# Reshaping a nanobody against an archaeal winged helix domain

The surface this nanobody covers is mostly helical, with an adjoining loop and strand, and mixes hydrophobic, polar and charged side chains. It belongs to an ArnR1-like winged helix-turn-helix domain-containing protein from a Candidatus Bathyarchaeota archaeon.

Target: MRCFEENAGRVKTLRKHKRCCLKIMADILSVLTTRKNVRKTHIMYGANLSYTLLNRYLDEALNANLIRQNHDGYYKITSKGISFLNTYDSYIKKKEQVKEKIMEMNNKKSELQHLLSPQDI

Starting nanobody: QVQLVETGGGLVQAGGSLRLSCAASGNSFNILYMGWYRQAPGKQRELVAAIALLGTTNYADSVQGRFTISRDNAKNAVYLQMNSLTPEDTAVYFCNAWVLHDDDDGSQGDYWGQGTQVTVSS

Predicted structure:
Amino acid sequence: MRCFEENAGRVKTLRKHKRCCLKIMADILSVLTTRKNVRKTHIMYGANLSYTLLNRYLDEALNANLIRQNHDGYYKITSKGISFLNTYDSYIKKKEQVKEKIMEMNNKKSELQHLLSPQDI
Amino acid sequence: QVQLVETGGGLVQAGGSLRLSCAASGNSFNILYMGWYRQAPGKQRELVAAIALLGTTNYADSVQGRFTISRDNAKNAVYLQMNSLTPEDTAVYFCNAWVLHDDDDGSQGDYWGQGTQVTVSS
């Protein structure tokens, strides 16, 4: 999987306007938990993807055994796919906790800078 | 293989509230989504609300804003908070769960509770 790289111990600021590949995969898998008898068009609209990008991610999901396609052509999530979704949800929750701590730290830094000011602005 | 048990139905005055609960039990399954359907006398069963594994919800237009579905994945349970009830909400409410079985073929099954009566008097 090559959709993102993260240096150990560094939190990157999110300056991209596009979803990362883990989010896209989670969105695809989530569609398979919301209704029966899911076809490509349901996934395309439910995950807000172009047809070209959808086909790439479906191929990756099939190869990773996150999904299966049954004999009638419907897509189904696997147990591994459910594990991916649960792990992604945990990852996002932890990521938001880190963001909250950074914001709290920056607020304290700003308060200290204000206290050093010779006059209030 | 999966058993659904509903609780919380009953009689309530118009404008009142009820909270329905449904718990799933069994071995070796994952719940893809859970929800509530209802059936009034002489009518077809209709979707009321459903909630997916990560919390995406779907509501019937007639209950939007009045009913709230929630889910506790650790307990394999779903809840329906029903506010501002009217006599037209009178029905048997059925819990539904769509599950992935943890077997070699990854089979999926659709399970139903026995239903709980909700009666709203004017």
């Amino acid at each position: 999987m090559r959709c993102f790289e993260e240096n150990a111990g560094r939190v990157k600021t999110l300056r991209k306007h596009k979803r990362c590949c883990l989010k896209i995969m989670a969105d695809i898998l989530s569609v398979l938990t919301t209704r029966k008898n899911v076809r490509k068009t349901h996934i395309m609209y439910g995950a807000n993807l172009s047809y070209t990008l959808l086909n790439r991610y479906l191929d990756e999901a099939l190869n990773a055994n996150l999904i299966r396609q049954n004999h009638d052509g419907y897509y189904k999530i696997t147990s591994k796919g459910i594990s991916f979704l649960n792990t992604y949800d945990s990852y996002i929750k932890k990521k938001e906790q880190v963001k909250e701590k950074i914001m709290e730290m920056n607020n304290k830094k700003s308060e200290l800078q204000h206290l050093l000011s010779p006059q209030d602005i | 293989q999966v058993q659904l048990v509903e609780t919380g139905g009953g009689l309530v005055q118009a404008g009142g509230s009820l909270r329905l609960s449904c718990a799933a039990s069994g071995n070796s399954f994952n719940i893809l989504y859970m929800g509530w359907y209802r059936q009034a006398p002489g009518k077809q069963r209709e979707l009321v609300a459903a909630i997916a594994l990560l919390g995406t919800t779907n509501y019937a237009d007639s209950v939007q804003g009045r009913f709230t579905i929630s889910r506790d994945n650790a307990k394999n349970a779903v809840y329906l908070q029903m506010n501002s009830l009217t006599p037209e909400d009178t029905a048997v409410y059925f819990c539904n769960a769509w599950v992935l079985h943890d077997d070699d073929d990854g089979s999926q099954g659709d399970y139903w509770g026995q239903g709980t009566q909700v009666t709203v008097s004017s």

Structures and outcomes here are computed, not measured, with each substitution judged by its predicted interface. Every round is compared with the parent sequence, the best design so far. Substitutions are always in the nanobody, which is numbered sequentially.

## Round 1: Asp110Lys

What does reversing this CDR3 charge do?

Result: Asp110Lys is computed to be unfavorable. Asp110 forms a salt bridge with target Lys36, and the variant has no reliable pose. Facing lysine with lysine probably turns attraction into repulsion.

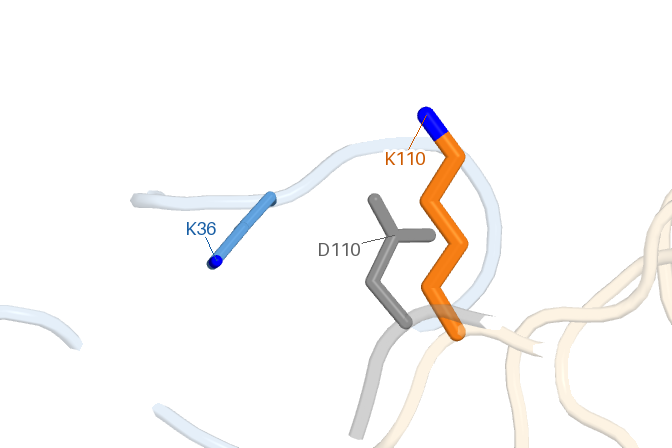
Asp110Lys beside target Lys36, with the old side chain gray, the new one orange and the target's residues blue. Dashes in these pictures mark polar contacts in a single prediction; the text goes by what most predictions agree on, which may be fewer bonds.

## Round 2: Leu32Ile/Tyr33Trp/Ala52Asn/Asp110Tyr

How do substitutions across all three CDRs fare?

Result: The combination scores below the parent sequence, and its placement is uncertain. Leu32 originally rests against target Thr33, Ile77 and Ile82, while Tyr33 and Ala52 only graze the target. Removing the Asp110 charge may contribute, but no cause is isolated.

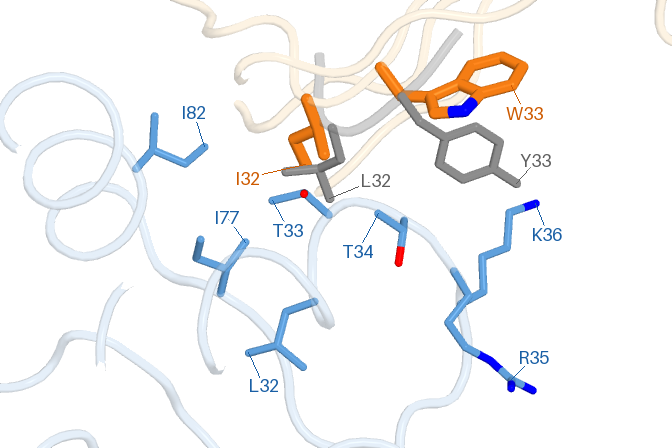
Leu32Ile and Tyr33Trp near target Thr33, Arg35, Ile77 and Ile82.

## Round 3: Asp102Leu

Does a hydrophobic side chain matter here in CDR3?

Result: Asp102Leu leaves the prediction essentially unchanged and is not kept. Either residue only brushes target Ser79, so leucine apparently finds little to bury.

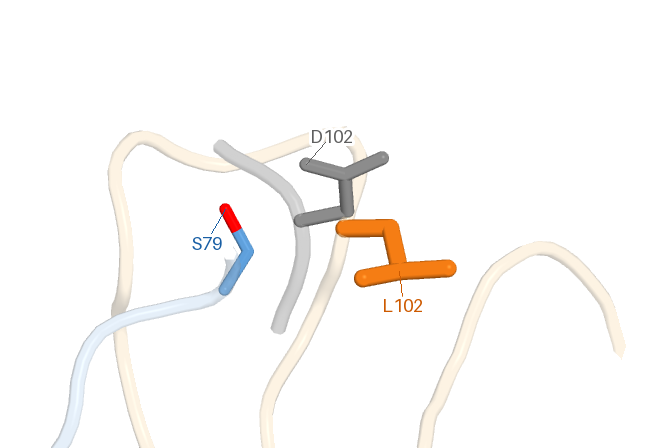
Asp102Leu near target Ser79.

## Round 4: Leu54Met

What follows from methionine in CDR2?

Result: Leu54Met is predicted to bind much more tightly and becomes the parent sequence. Both residues lie against target Leu85 and Asp89. Elsewhere, Tyr33 gains target Arg35, and Leu53 gains target Ile82 as Leu100 loses it. Flexible methionine may let the loops settle better, though its own contacts do not explain the gain.

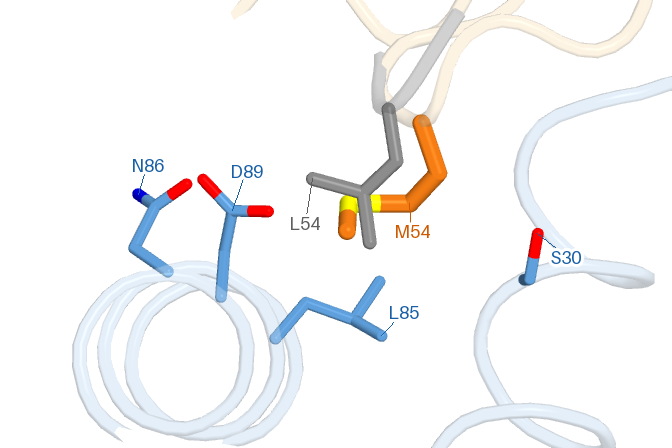
Leu54Met among target Ser30, Leu85, Asn86 and Asp89.

## Round 5: Leu53Tyr/Leu100Tyr/Asp110Gly

What about two tyrosines and a glycine in CDR2 and CDR3?

Result: The calculation strongly disfavors this set and finds no dependable pose. It alters Leu53 against target Thr33 and Ile82, Leu100 against target Thr78 and Ser79, and the salt bridge to target Lys36. Their effects cannot be separated.

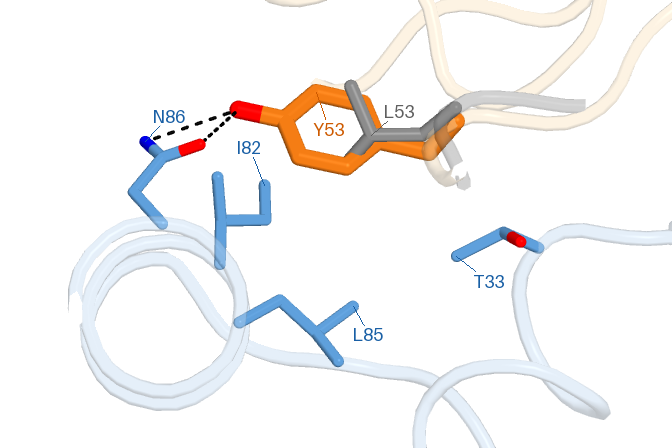
Leu53Tyr near target Thr33, Ile82, Leu85 and Asn86.

## Round 6: Leu53Asn

How does a small polar residue fare in CDR2?

Result: Leu53Asn is inferior by the score. Asparagine keeps target Thr33 but loses target Ile82, suggesting that this position needs a larger nonpolar surface.

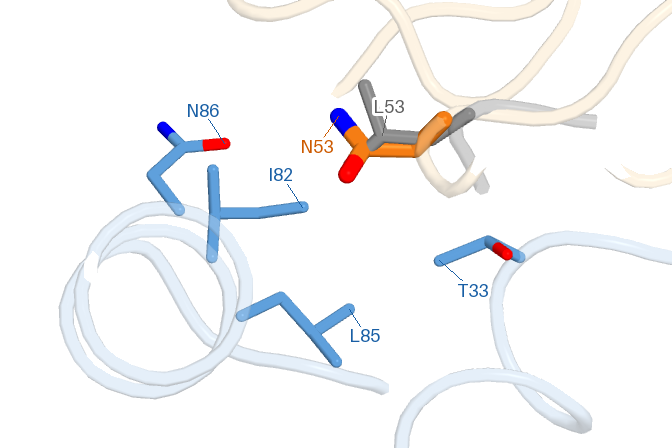
Leu53Asn near target Thr33 and Ile82.

## Round 7: Leu32Val/Leu100Met/Asp102Glu

What do conservative substitutions in CDR1 and CDR3 add up to?

Result: Together they score far below the parent sequence. Val32 keeps target Thr33 but misses Ile77 and Ile82, which Met100 now reaches. Glu102 makes no lasting contact, and the Gly106 backbone loses its hydrogen bond to target Arg68. No single substitution can be blamed.

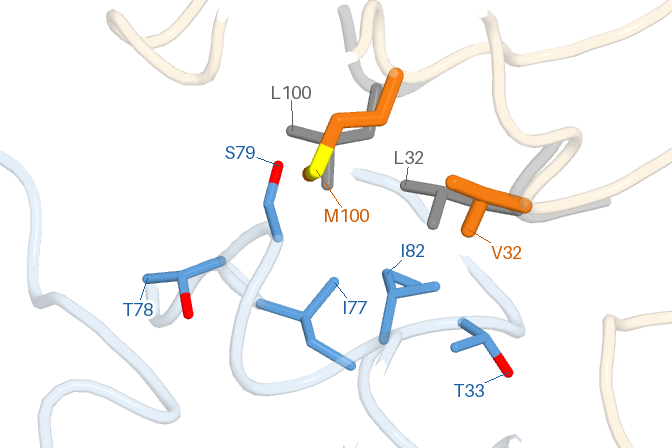
Leu100Met and Leu32Val near target Thr33, Ile77, Thr78, Ser79 and Ile82.

## Round 8: Leu32Phe/Ala52Gly/Asp110Asn

What happens with one substitution in each CDR?

Result: This trio is computed to be highly unfavorable, with no trustworthy pose. It enlarges residue 32, removes the Ala52 methyl that touches target Thr34, and neutralizes the partner of target Lys36. Any of these could matter.

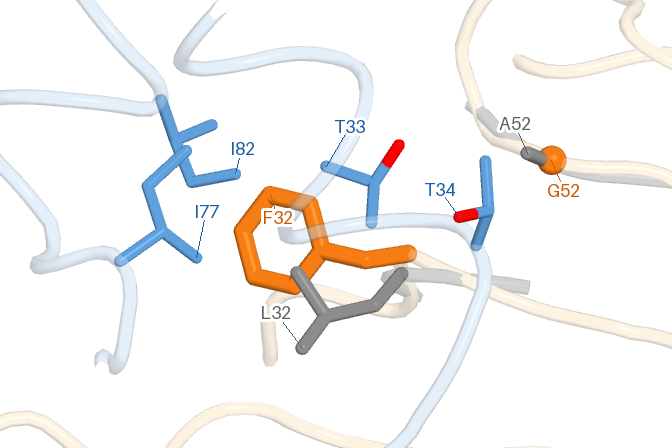
Leu32Phe and Ala52Gly, laid onto the earlier design's pose, near target Thr33, Thr34, Ile77 and Ile82.

## Round 9: Ala52Glu

What does an acid do at this CDR2 position?

Result: Ala52Glu is predicted to bind far more weakly. Glutamate still touches target Thr34, but Tyr33 loses target Thr34 and Arg35 while Trp98 gains them, and Leu32 loses target Ile77. The larger, charged side chain seems to disturb its neighbors.

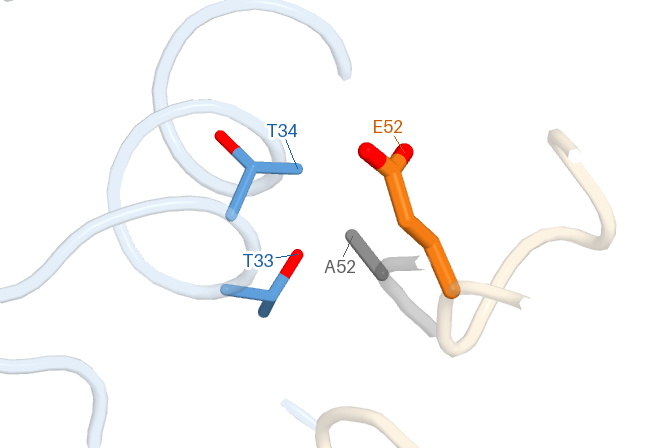
Ala52Glu beside target Thr33 and Thr34.

## Round 10: Asn30Asp/Met54Pro/Thr56Lys/Asp102Phe

How does this set, centered on CDR2, compare?

Result: It is far inferior by the score, and the binding mode is unresolved. In the parent sequence, Asn30 touches target Ile82, Thr56 touches target Thr34, and Met54 covers target Leu85 and Asp89. Proline might distort CDR2, but it is not tested alone.

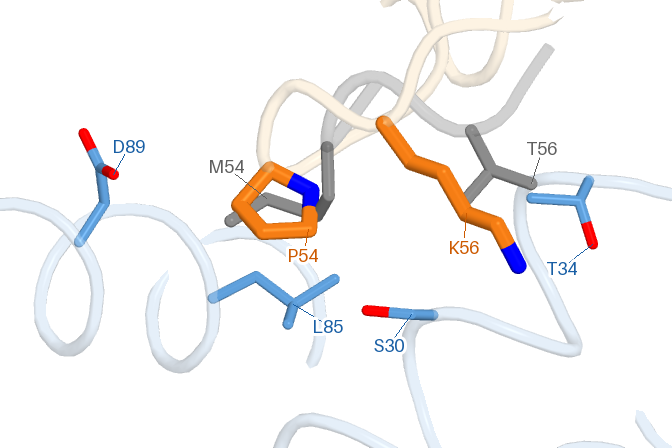
Met54Pro and Thr56Lys near target Ser30, Thr34, Leu85 and Asp89.

## Round 11: Leu32Tyr

What does a lone aromatic substitution do in CDR1?

Result: Leu32Tyr is heavily disfavored by the calculation, which cannot place it reliably. The space leucine occupies between target Thr33, Ile77 and Ile82 is probably too tight for an aromatic ring, consistent with the earlier phenylalanine variant.

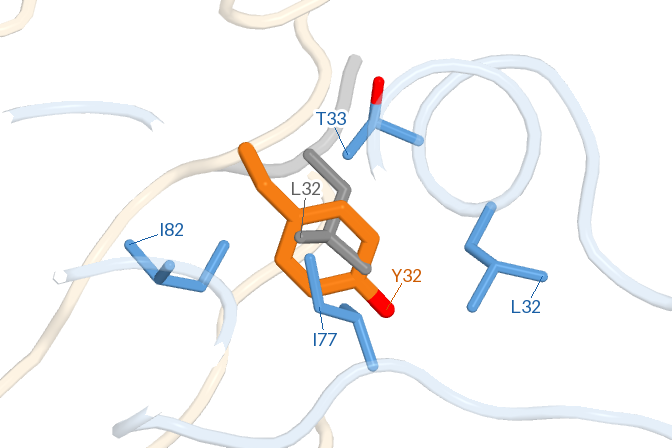
Leu32Tyr near target Thr33, Ile77 and Ile82.

## Round 12: Asn30Asp

How does this CDR1 substitution fare alone?

Result: Asn30Asp scores below the parent sequence. Contact with target Ile82 persists, while Tyr33 loses target Arg35. A charge beside hydrophobic isoleucine may be costlier than a neutral amide.

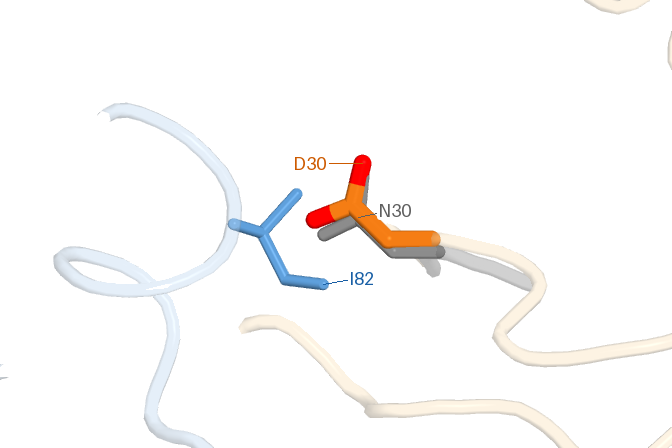
Asn30Asp beside target Ile82.

## Round 13: Tyr33Leu/Leu53Tyr/Thr56Glu/Asp105Gly

What does Leu53Tyr do in different company?

Result: The calculation favors this combination, and all four substitutions carry forward. Tyr53 retains target Thr33 and Ile82, adds Leu85 and Asn86, and hydrogen-bonds to Asn86 and, through backbone, to Thr33. Leu33 keeps target Thr34 but gives up Arg35 and Lys36, while Glu56 and Gly105 make only glancing contact. Tyrosine is a plausible contributor, though round 5 shows that it guarantees nothing.

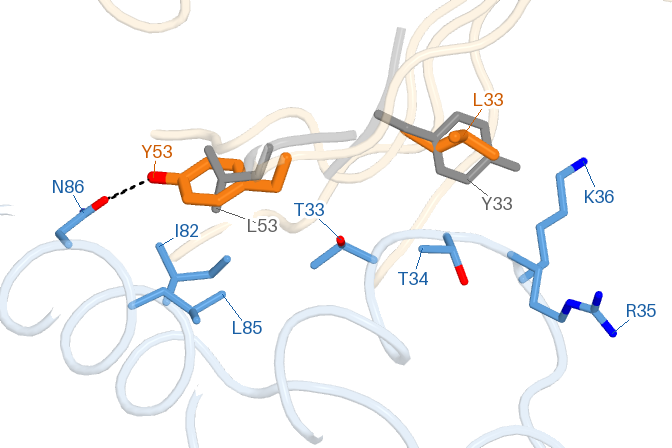
Leu53Tyr and Tyr33Leu near target Thr33, Thr34, Ile82, Leu85 and Asn86.

## Round 14: Leu32Pro

What does proline do in CDR1?

Result: Leu32Pro is predicted to bind more tightly and is kept. Proline holds only target Thr33, relinquishing Ile77 and Ile82, while Leu100 picks up target Ile77. The valine variant showed a similar exchange and fared badly, so contacts alone do not explain this. Proline may stiffen the loop in a useful shape.

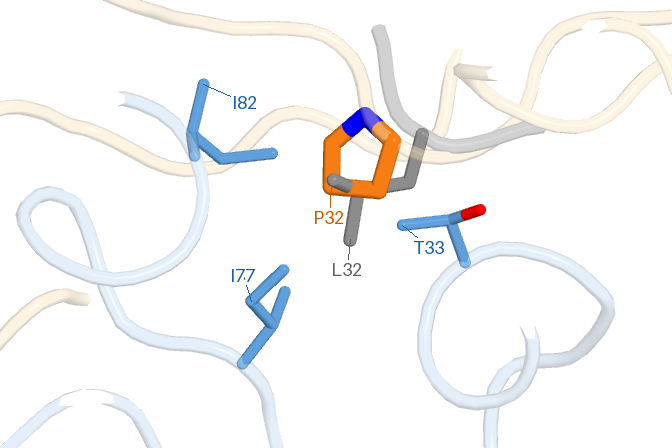
Leu32Pro near target Thr33, Ile77 and Ile82.

## Round 15: Met54Arg/Gly106Asp/Ser107Arg

What comes of adding charges to CDR2 and CDR3?

Result: The trio is superior by the score and becomes the parent sequence. Arg54 keeps target Leu85 and turns simple packing into a hydrogen bond with Ser30 and a salt bridge with Asp89. Residue 106 trades its backbone bond to target Arg68 for packing on Thr78 and Ser79 and hydrogen bonds to the Ser79 side chain and backbone. Arg107, like serine, has no persistent partner. The new polar pairings probably help, but their shares are unknown.

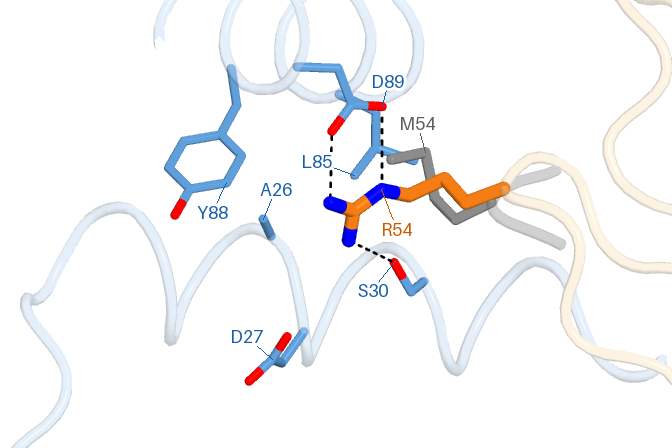
Met54Arg among target Ser30, Leu85, Tyr88 and Asp89.

## Round 16: Leu100Ser

What happens when this CDR3 side chain shrinks?

Result: Leu100Ser is computed to be strongly unfavorable. Leucine covers target Ile77, Thr78 and Ser79, whereas serine merely skims Lys76 and Ile77. The nanobody shifts, breaking backbone hydrogen bonds from Tyr53 to target Thr33 and from Gly105 to target Arg68. Leucine appears to anchor the pose.

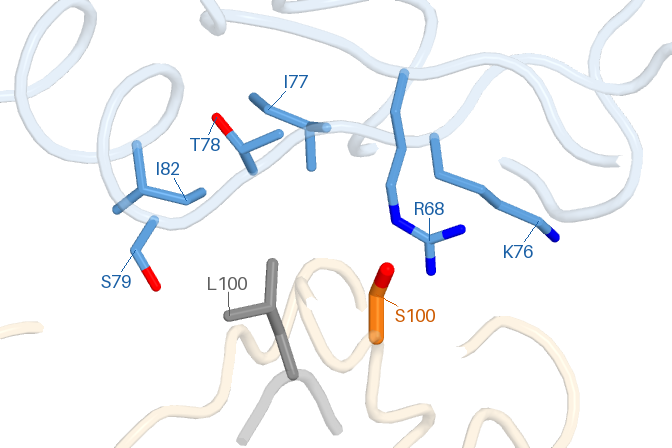
Leu100Ser near target Lys76, Ile77, Thr78 and Ser79.

## Round 17: Tyr53His

How does a smaller ring compare in CDR2?

Result: Tyr53His scores far below the parent sequence. Histidine still touches target Thr33 and Ile82 and hydrogen-bonds to Asn86, but loses the packing on Asn86 and the backbone bond to Thr33. Arg54 also loses its bond to target Ser30. The smaller, more polar ring may seat CDR2 less well.

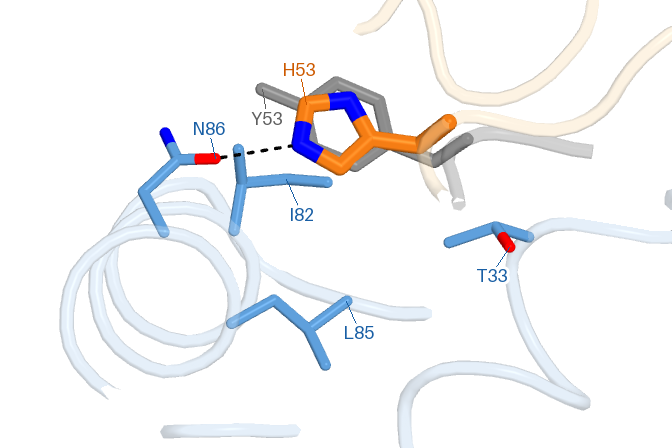
Tyr53His among target Thr33, Ile82, Leu85 and Asn86.

## What this target wants

The best design comes from round 15. It carries Leu32Pro/Tyr33Leu/Leu53Tyr/Leu54Arg/Thr56Glu/Asp105Gly/Gly106Asp/Ser107Arg and scores far above the start, with a confidently predicted interface.

Final nanobody: QVQLVETGGGLVQAGGSLRLSCAASGNSFNIPLMGWYRQAPGKQRELVAAIAYRGETNYADSVQGRFTISRDNAKNAVYLQMNSLTPEDTAVYFCNAWVLHDDDGDRQGDYWGQGTQVTVSS

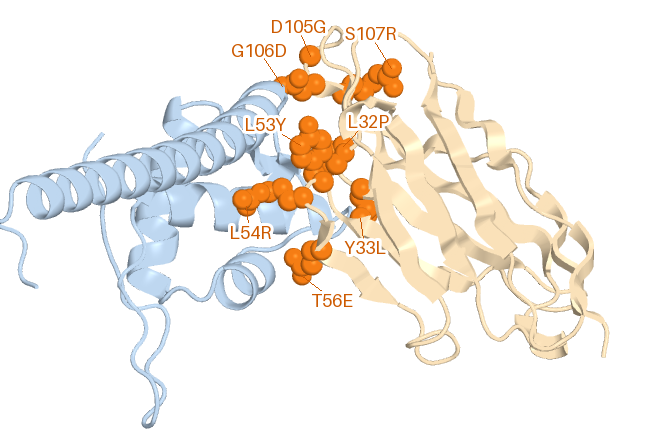
The final complex, with the target pale blue, the nanobody pale orange and side chains that differ from the start as orange spheres.

The predictions favor Tyr53 across target Thr33, Ile82 and Asn86, and hydrophobic Leu100 against target Ile77, Thr78 and Ser79. They also favor compact Pro32 and Ala52 beside target Thr33 and Thr34, and neutral Asn30 by target Ile82.

Around this packing, the best design pairs Asp110 with target Lys36, Arg54 with target Ser30 and Asp89, and Asp106 with target Ser79, although the last two substitutions are only tested as part of a group. Trp98 also lies against target Lys36 but is never varied.

The calculations argue against aromatic bulk at nanobody position 32, acids at 30 or 52, asparagine or histidine at 53, and serine at 100. Asp110 is worth keeping, since every variant that replaces it loses a reliable pose.